Student: The target is the TnpV protein of Collinsella intestinalis: MAKFVTSRPFSGVRQIKFEQLLETNPEWVAQVSERELEDYLYALEKRYQDRCHQLVEENWEKVLAADPTVQGTATAITVGETISARAREIAMSELLEA

The starting binder is a nanobody, numbered sequentially rather than by an antibody scheme: QVQLVESGGGSVQAGGSLRLSCAASGVISSILLMGWFRQAPGKQREFVAAILLRKGTTYYADSVKGRFTITRDNAKNTMYLQMDSLKPEDTAVYYCNAISGRIDSRAALYWGQGTQVTVSS

Predicted structure:
């Protein structure tokens, strides 16, 4: 299959997963309707986003349990950005395994 | 941006109670957690209590455990601090704060302007 074109381009994590599916399961991609593909990718994106939010909360719980005073310092900004970056990394790995 | 406004401070006799409020406005969907800090004259600002807004998990300084209760009303975008069995050493300016930062946005730290609590013996 030379190309697969939808009526609307995907973006973000949906595009990343779509490109992976073209490499790993091109026959399935060729067989499903555009609507079925969009629904599948949006469901995975929602799962990714929910997983990121869960991981962010779990890691803030660990930070506050260890030292709740962090919330009142400029360090909280660096901690928050580190937590978010790691959450995206973990959730992306899980998305690509699905 | 997030704005935080405290209210409910005042003067009370030792053993009394007060309830502080912190109303949040602006981009409130980005707020992950909120809390209370206090600062007495000549002392450093110290942690009092915190709450994770979605899960509701709470944290307290040892000096206030069992006397203070932090709660939230997500419909009103307001956090509360119920302060019971107040002692003169609880006298301070109480500050609300919040940590925001959705997955695709930068983390930010916000403070209110503070509300005075005075506990007389």
């Amino acid at each position: 299959m030379a190309k697969f074109v939808t009526s609307r381009p995907f973006s973000g994590v949906r595009q990343i997963k779509f490109e992976q599916l073209l490499e790993t399961n091109p026959e399935w991609v060729a067989q499903v309707s555009e609507r079925e593909l969009e629904d599948y990718l949006y469901a995975l994106e929602k799962r990714y986003q929910d997983r990121c939010h869960q991981l962010v909360e779990e890691n803030w719980e660990k930070v506050l349990a260890a030292d709740p005073t962090v919330q009142g310092t400029a360090t909280a900004i660096t901690v928050g950005e580190t937590i978010s970056a790691r959450a995206r990394e973990i959730a992306m790995s899980e998305l690509l395994e699905a | 941006q997030v704005q935080l406004v405290e209210s409910g401070g005042g003067s009370v006799q030792a053993g009394g109670s007060l309830r502080l409020s912190c109303a949040a406005s602006g981009v409130i969907s980005s707020i992950l957690l909120m809390g209370w800090f206090r600062q007495a004259p000549g002392k450093q600002r110290e942690f009092v209590a915190a709450i994770l807004l979605r899960k509701g998990t709470t944290y307290y300084a040892d000096s206030v455990k069992g006397r203070f209760t932090i709660t939230r009303d997500n419909a009103k975008n307001t956090m509360y601090l119920q302060m019971d069995s107040l002692k003169p050493e609880d006298t301070a300016v109480y500050y609300c704060n919040a940590i925001s930062g959705r997955i695709d946005s930068r983390a930010a730290l916000y403070w209110g302007q503070g509300t005075q609590v005075t506990v007389s013996s």

Where does it sit?

Tutor: On a mostly helical surface between the target's Gln49 and Arg88, using its three CDR loops and some framework. All structures and outcomes here are computed, and none has been checked by experiment. Swaps are always in the binder, and the residues they touch are the target's.

Student: One variant changes glycine 35 to serine and alanine 107 to glutamine. Gly35 grazes Gln71, while Ala107 in CDR3 rests on Ile77 and Gly80. Is it worth synthesizing for tighter binding?

Tutor: No, it is predicted to bind far worse, with no reliable placement on the target. Both swaps add polar bulk, but either could be responsible.

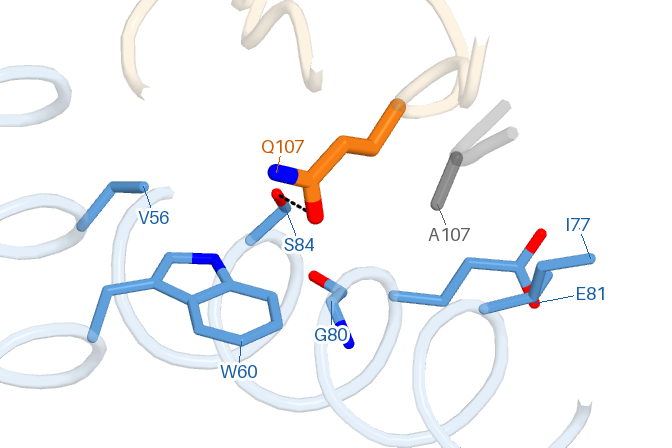
Alanine 107 to glutamine near Ile77 and Gly80, with the old side chain gray, the new one orange and target residues blue. These views use one predicted model apiece and draw its polar contacts as dashes; the text follows the consensus of the predictions, so the two can differ.

Student: Take leucine 33 to phenylalanine with leucine 52 to histidine. Leu33 in CDR1 touches Trp60, Leu64 and Gln71, and Leu52 in CDR2 touches Glu61 and Leu64. How does binding shift?

Tutor: Downward, by prediction. Phe33 gains Glu61 but loses Gln71. His52 hydrogen-bonds to Glu61 but leaves Leu64, and the binder's Thr57 loses its bond to Glu61. The rings may fit this patch poorly.

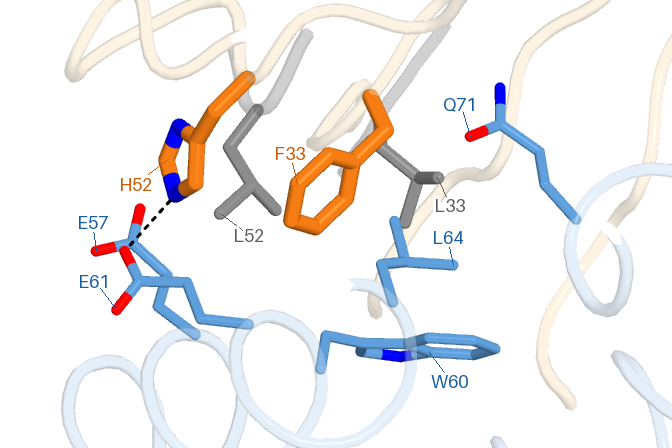
Leucine 33 to phenylalanine and leucine 52 to histidine, beside Trp60, Glu61, Leu64 and Gln71.

Student: Which direction does binding take with leucine 33 to methionine and tyrosine 59 to proline? Leu33 lies against Trp60, Leu64 and Gln71, and Tyr59 in CDR2 covers Leu64 and Ala65.

Tutor: Steeply downward in the prediction, and no trustworthy complex emerges. Proline removes a broad ring and constrains the backbone, which may hurt, though methionine could contribute.

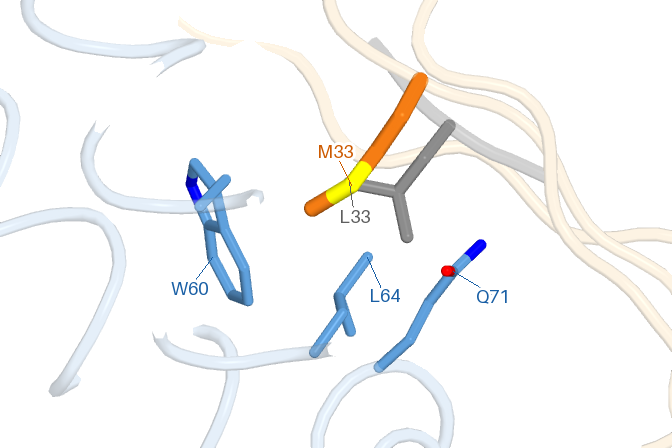
Leucine 33 to methionine, with Trp60, Leu64 and Gln71.

Student: How do leucine 33 to glycine and isoleucine 99 to phenylalanine affect the favorability of binding? Both old residues meet Trp60 and Gln71, Ile99 from CDR3.

Tutor: Computed favorability goes down. Phe99 keeps both partners, but Gly33 only brushes Gln71. Losing that side chain probably leaves a gap beside Trp60 and Leu64.

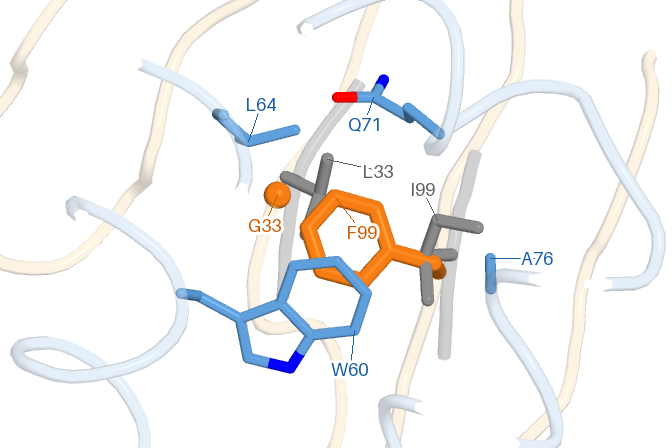
Leucine 33 to glycine and isoleucine 99 to phenylalanine, near Trp60, Leu64 and Gln71.

Student: What affinity change is expected from tyrosine 59 to asparagine with asparagine 97 to glutamine? Tyr59 covers Leu64 and Ala65, and Asn97 in CDR3 hydrogen-bonds to Gln71's side chain and backbone.

Tutor: A large predicted decrease, leaving the binding geometry uncertain. Glutamine's extra carbon could misplace the amide, and asparagine offers Leu64 little nonpolar surface.

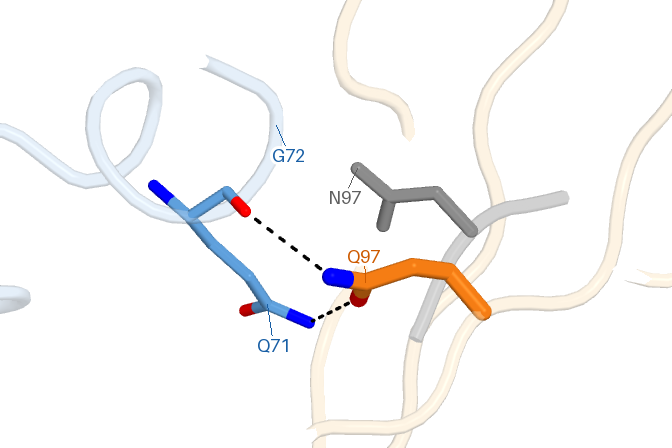
Asparagine 97 to glutamine, beside Gln71 and Gly72.

Student: Would asparagine 97 to isoleucine with arginine 106 to serine be worth making? Asn97 holds Gln71, and Arg106 in CDR3 forms a salt bridge with Glu81.

Tutor: No, predicted binding is much weaker, without a convincing pose. Isoleucine's side chain cannot hydrogen-bond, which may leave Gln71 unsatisfied. Serine's share is unknown.

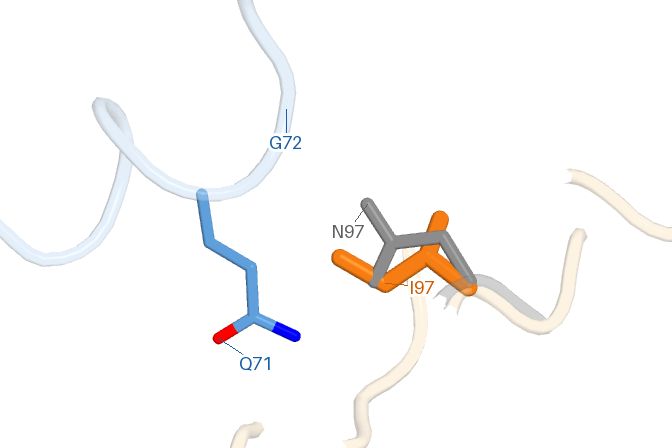
Asparagine 97 to isoleucine, laid onto the earlier design's pose near Gln71 and Gly72.

Student: Does binding shift with glycine 35 to threonine and asparagine 97 to leucine? Both old residues meet Gln71, one faintly and one through hydrogen bonds.

Tutor: It is predicted to fall sharply, and the nanobody finds no dependable position. Leucine has roughly asparagine's shape without its polarity, while threonine may crowd the same spot.

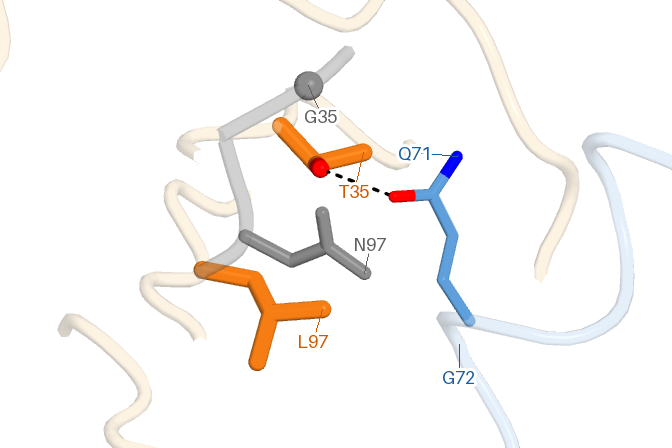
Glycine 35 to threonine and asparagine 97 to leucine, by Gln71 and Gly72.

Student: Which way do leucine 52 to methionine and tyrosine 59 to aspartate move binding? Both old residues touch Leu64, with Leu52 also on Glu61 and Tyr59 on Ala65.

Tutor: Modelled binding deteriorates. Met52 reaches Glu57, Trp60 and Leu64, but Asp59 only skims Leu64 and Pro68. A short, charged side chain probably covers that nonpolar patch badly.

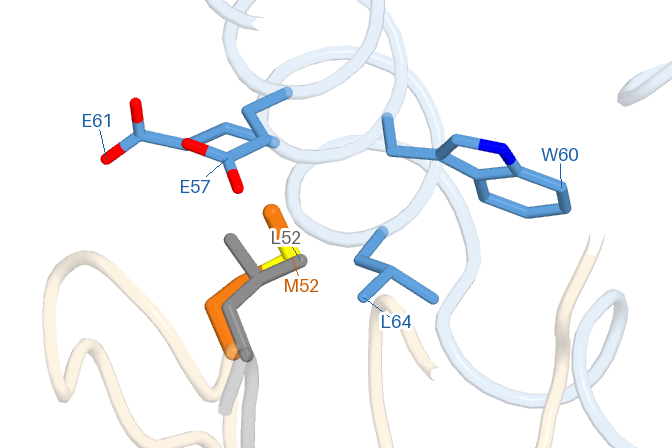
Leucine 52 to methionine, among Glu57, Trp60, Glu61 and Leu64.

Student: How does favorability respond to glycine 35 to lysine with arginine 54 to lysine? Gly35 is just within reach of Gln71, and Arg54 in CDR2 leans on Glu57.

Tutor: It drops greatly in the prediction, with no credible docking. Position 54 keeps its charge, so the likelier cause is a long, charged chain at 35, where space may be scarce.

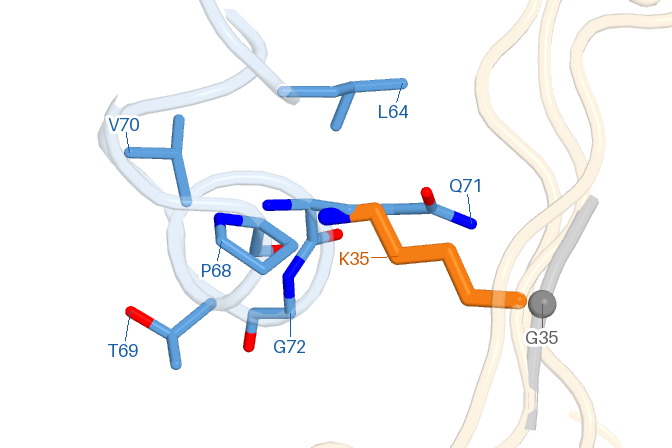
Glycine 35 to lysine, laid onto the earlier design's pose near Pro68, Gln71 and Gly72.

Student: What is expected of asparagine 97 to tyrosine with isoleucine 103 to valine? Asn97 bonds to Gln71, while Ile103 in CDR3 touches Cys52 and bonds to Arg88 through its backbone.

Tutor: A large drop in predicted affinity, and no well-defined complex. Valine only trims a carbon, whereas a ring at 97 seems unlikely to reproduce asparagine's bonds.

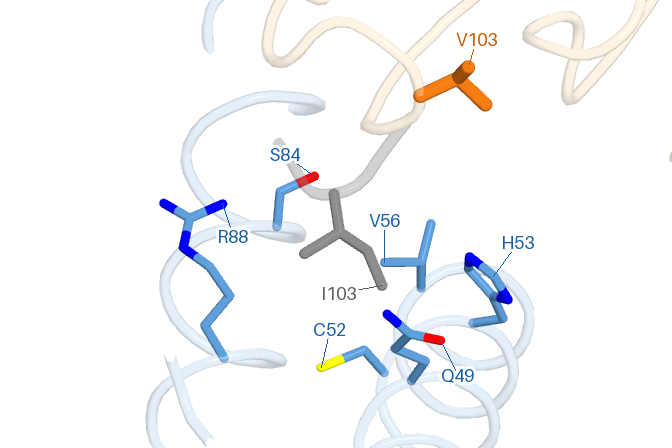
Isoleucine 103 to valine, laid onto the earlier design's pose near Cys52 and Arg88.

Student: Is tyrosine 59 to arginine with isoleucine 99 to histidine a candidate for synthesis? Tyr59 sits on Leu64 and Ala65, and Ile99 on Trp60 and Gln71.

Tutor: No, it should bind far worse according to the prediction, which gives no firm pose. Both swaps bring more polar groups to nonpolar surface, a plausible cost.

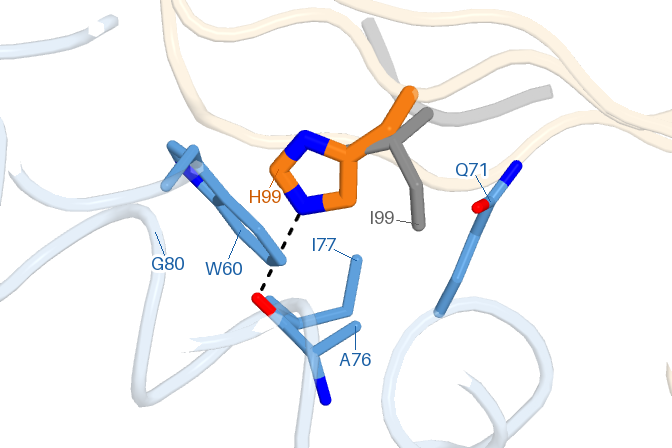
Isoleucine 99 to histidine, near Trp60, Gln71 and Ala76.

Student: How does binding shift with arginine 54 to tryptophan and tyrosine 59 to proline? Arg54 touches Glu57, and Tyr59 touches Leu64 and Ala65.

Tutor: The predicted shift is downward. Trp54 lies against Glu57 and Glu61 but cannot complement their charge, and Pro59 makes no lasting contact. The Thr57 bond to Glu61 and the Arg106 bridge to Glu81 also vanish. Any of these could contribute.

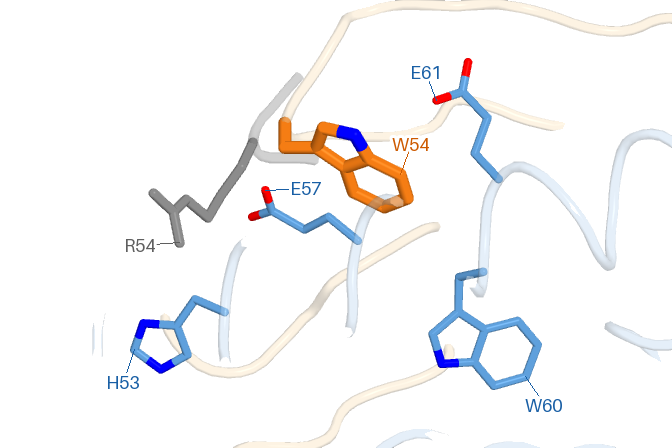
Arginine 54 to tryptophan, beside Glu57 and Glu61.

Student: What direction do leucine 52 to isoleucine and glycine 101 to phenylalanine give? Leu52 meets Glu61 and Leu64, and Gly101 in CDR3 has no stable partner.

Tutor: Upward: predicted binding improves, and this becomes the best design so far. Ile52 keeps both partners and adds Glu57. Phe101 settles against Cys52, His53, Val56 and Ser84. Covering that surface is probably the larger gain, though the swaps come together.

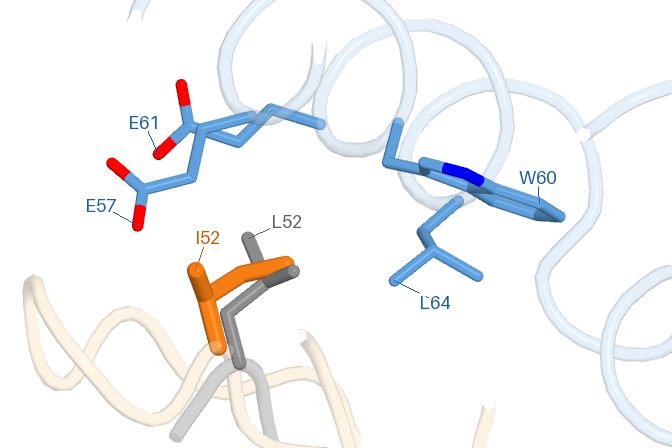
Leucine 52 to isoleucine, among Glu57, Trp60, Glu61 and Leu64.

Student: On that design, how do leucine 32 to tryptophan and isoleucine 99 to tyrosine affect favorability? Leu32 in CDR1 touches Val56 and Trp60, and Ile99 touches Trp60 and Gln71.

Tutor: Computed favorability falls a long way. Trp32 adds Glu57, and Tyr99 trades Gln71 for Gly80. The binder's Asn97 loses its bond to Gln71's backbone, Thr57 its bond to Glu61, and Arg54 its contact with Glu57. Two large rings around Trp60 may displace their neighbors.

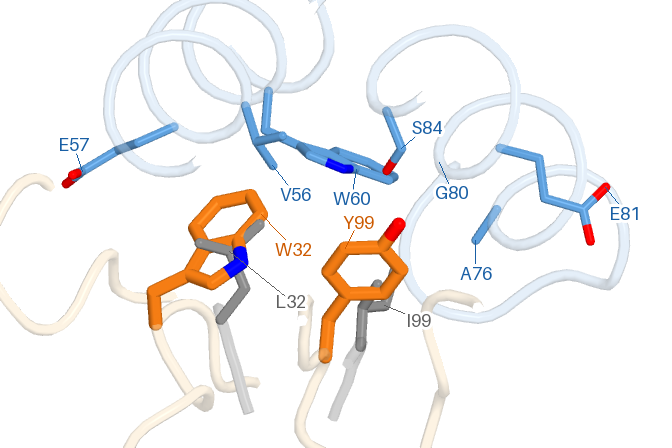
Leucine 32 to tryptophan and isoleucine 99 to tyrosine, around Val56, Trp60 and Gly80.

Student: What affinity change is expected for leucine 33 to serine with isoleucine 103 to leucine? Leu33 contacts Trp60, Leu64 and Gln71, and Ile103 now contacts Gln49 and Cys52.

Tutor: A predicted increase, so both swaps join the best design so far. Ser33 hydrogen-bonds to Trp60 and Gln71, with a backbone bond to Gln71 too. Leu103 adds His53. A small hydroxyl seems to satisfy polar groups that leucine merely covered.

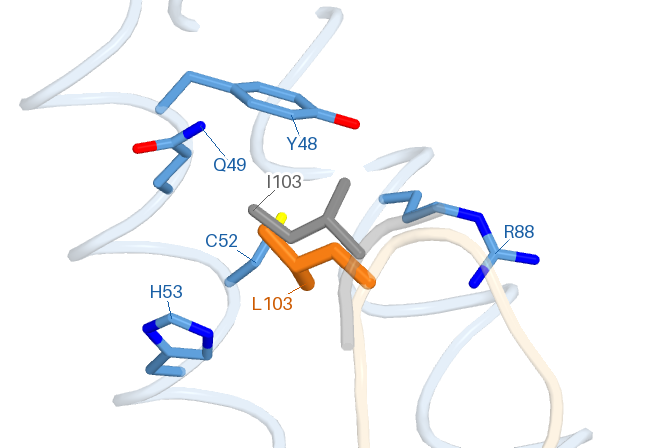
Isoleucine 103 to leucine, near Gln49, Cys52 and His53.

Student: Is serine 33 to glycine with isoleucine 52 to leucine worth synthesizing? Ser33 bonds to Trp60 and Gln71, and Ile52 here rests on Glu61.

Tutor: No, binding is predicted to weaken. Leu52 touches Glu61 and Leu64, but Gly33 loses the hydrogen bonds and hardly reaches Gln71. That suggests serine offers more than smallness, although the swap at 52 may also count.

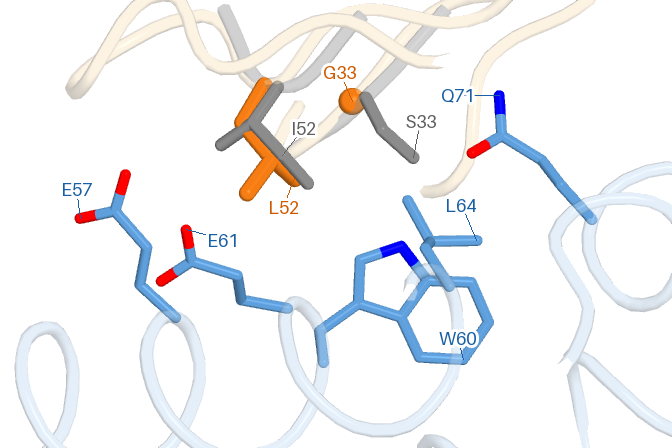
Serine 33 to glycine and isoleucine 52 to leucine, near Trp60, Glu61, Leu64 and Gln71.

Student: Does binding shift with arginine 106 to glycine and alanine 107 to tryptophan? Arg106 bridges to Glu81, and Ala107 now touches only Gly80.

Tutor: It shifts upward in the prediction, giving a new best design so far. Gly106 has no steady partner, but Trp107 nestles among Val56, Trp60, Ile77, Gly80, Glu81, Ile83 and Ser84, hydrogen-bonding to Ser84 and Gly80's backbone. Filling this hollow apparently outweighs the lost salt bridge. Size alone therefore seems unlikely to explain the earlier result with glutamine here.

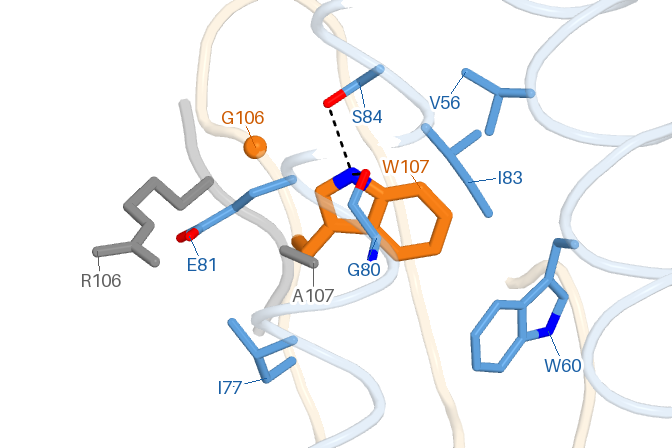
Arginine 106 to glycine and alanine 107 to tryptophan, with Trp60, Gly80, Glu81 and Ser84.

Student: Which way does binding go with isoleucine 99 to leucine and phenylalanine 101 to glycine? Ile99 touches Trp60, and Phe101 covers His53, Val56 and Ser84.

Tutor: Downward, as modelled. Leu99 keeps Trp60 and adds Ala76, but Gly101 holds nothing steadily, and the binder's Trp107 loses packing against Ile83 and Ser84. Phe101 may both cover the target and support that tryptophan.

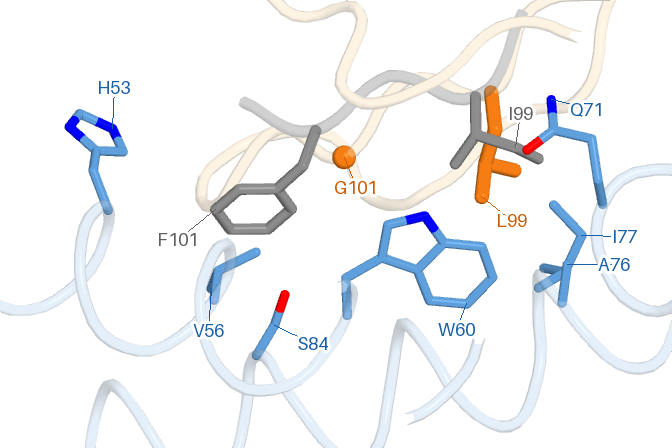
Isoleucine 99 to leucine and phenylalanine 101 to glycine, near His53, Val56, Trp60 and Ser84.

Student: Which design is best overall?

Tutor: The one carrying Ser33, Ile52, Phe101, Leu103, Gly106 and Trp107. It is predicted to bind far better than the start, with a confidently modelled interface: QVQLVESGGGSVQAGGSLRLSCAASGVISSILSMGWFRQAPGKQREFVAAIILRKGTTYYADSVKGRFTITRDNAKNTMYLQMDSLKPEDTAVYYCNAISFRLDSGWALYWGQGTQVTVSS

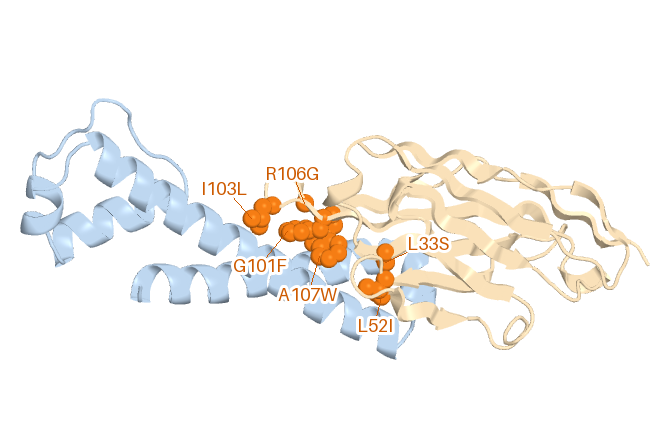
The final complex, with the target pale blue, the binder pale orange and the side chains that differ from the start as orange spheres.

Student: So what does this target want from a binder?

Tutor: The predictions favor small polar partners for the target's Gln71, namely Asn97 and Ser33, the latter also bonding to Trp60. They favor aromatic bulk at 101 and 107, over Val56 and Ser84 and into the hollow by Gly80. Aliphatic side chains suit 32 and 99 on Trp60, 52 on Leu64 and 103 on Cys52. Tyr59 covers Leu64, Ala65 and Pro68, while Arg54 and Lys55 pair with Glu57 and Glu61. The framework's Phe37, Phe47 and Trp111 cover the target from Pro68 to Gly72.

They disfavor enlarging Gly35, replacing Asn97 or Tyr59, glycine at 33 or 101, and large rings at 32 and 99 together. Because every variant pairs two swaps, each preference at a single position remains an inference.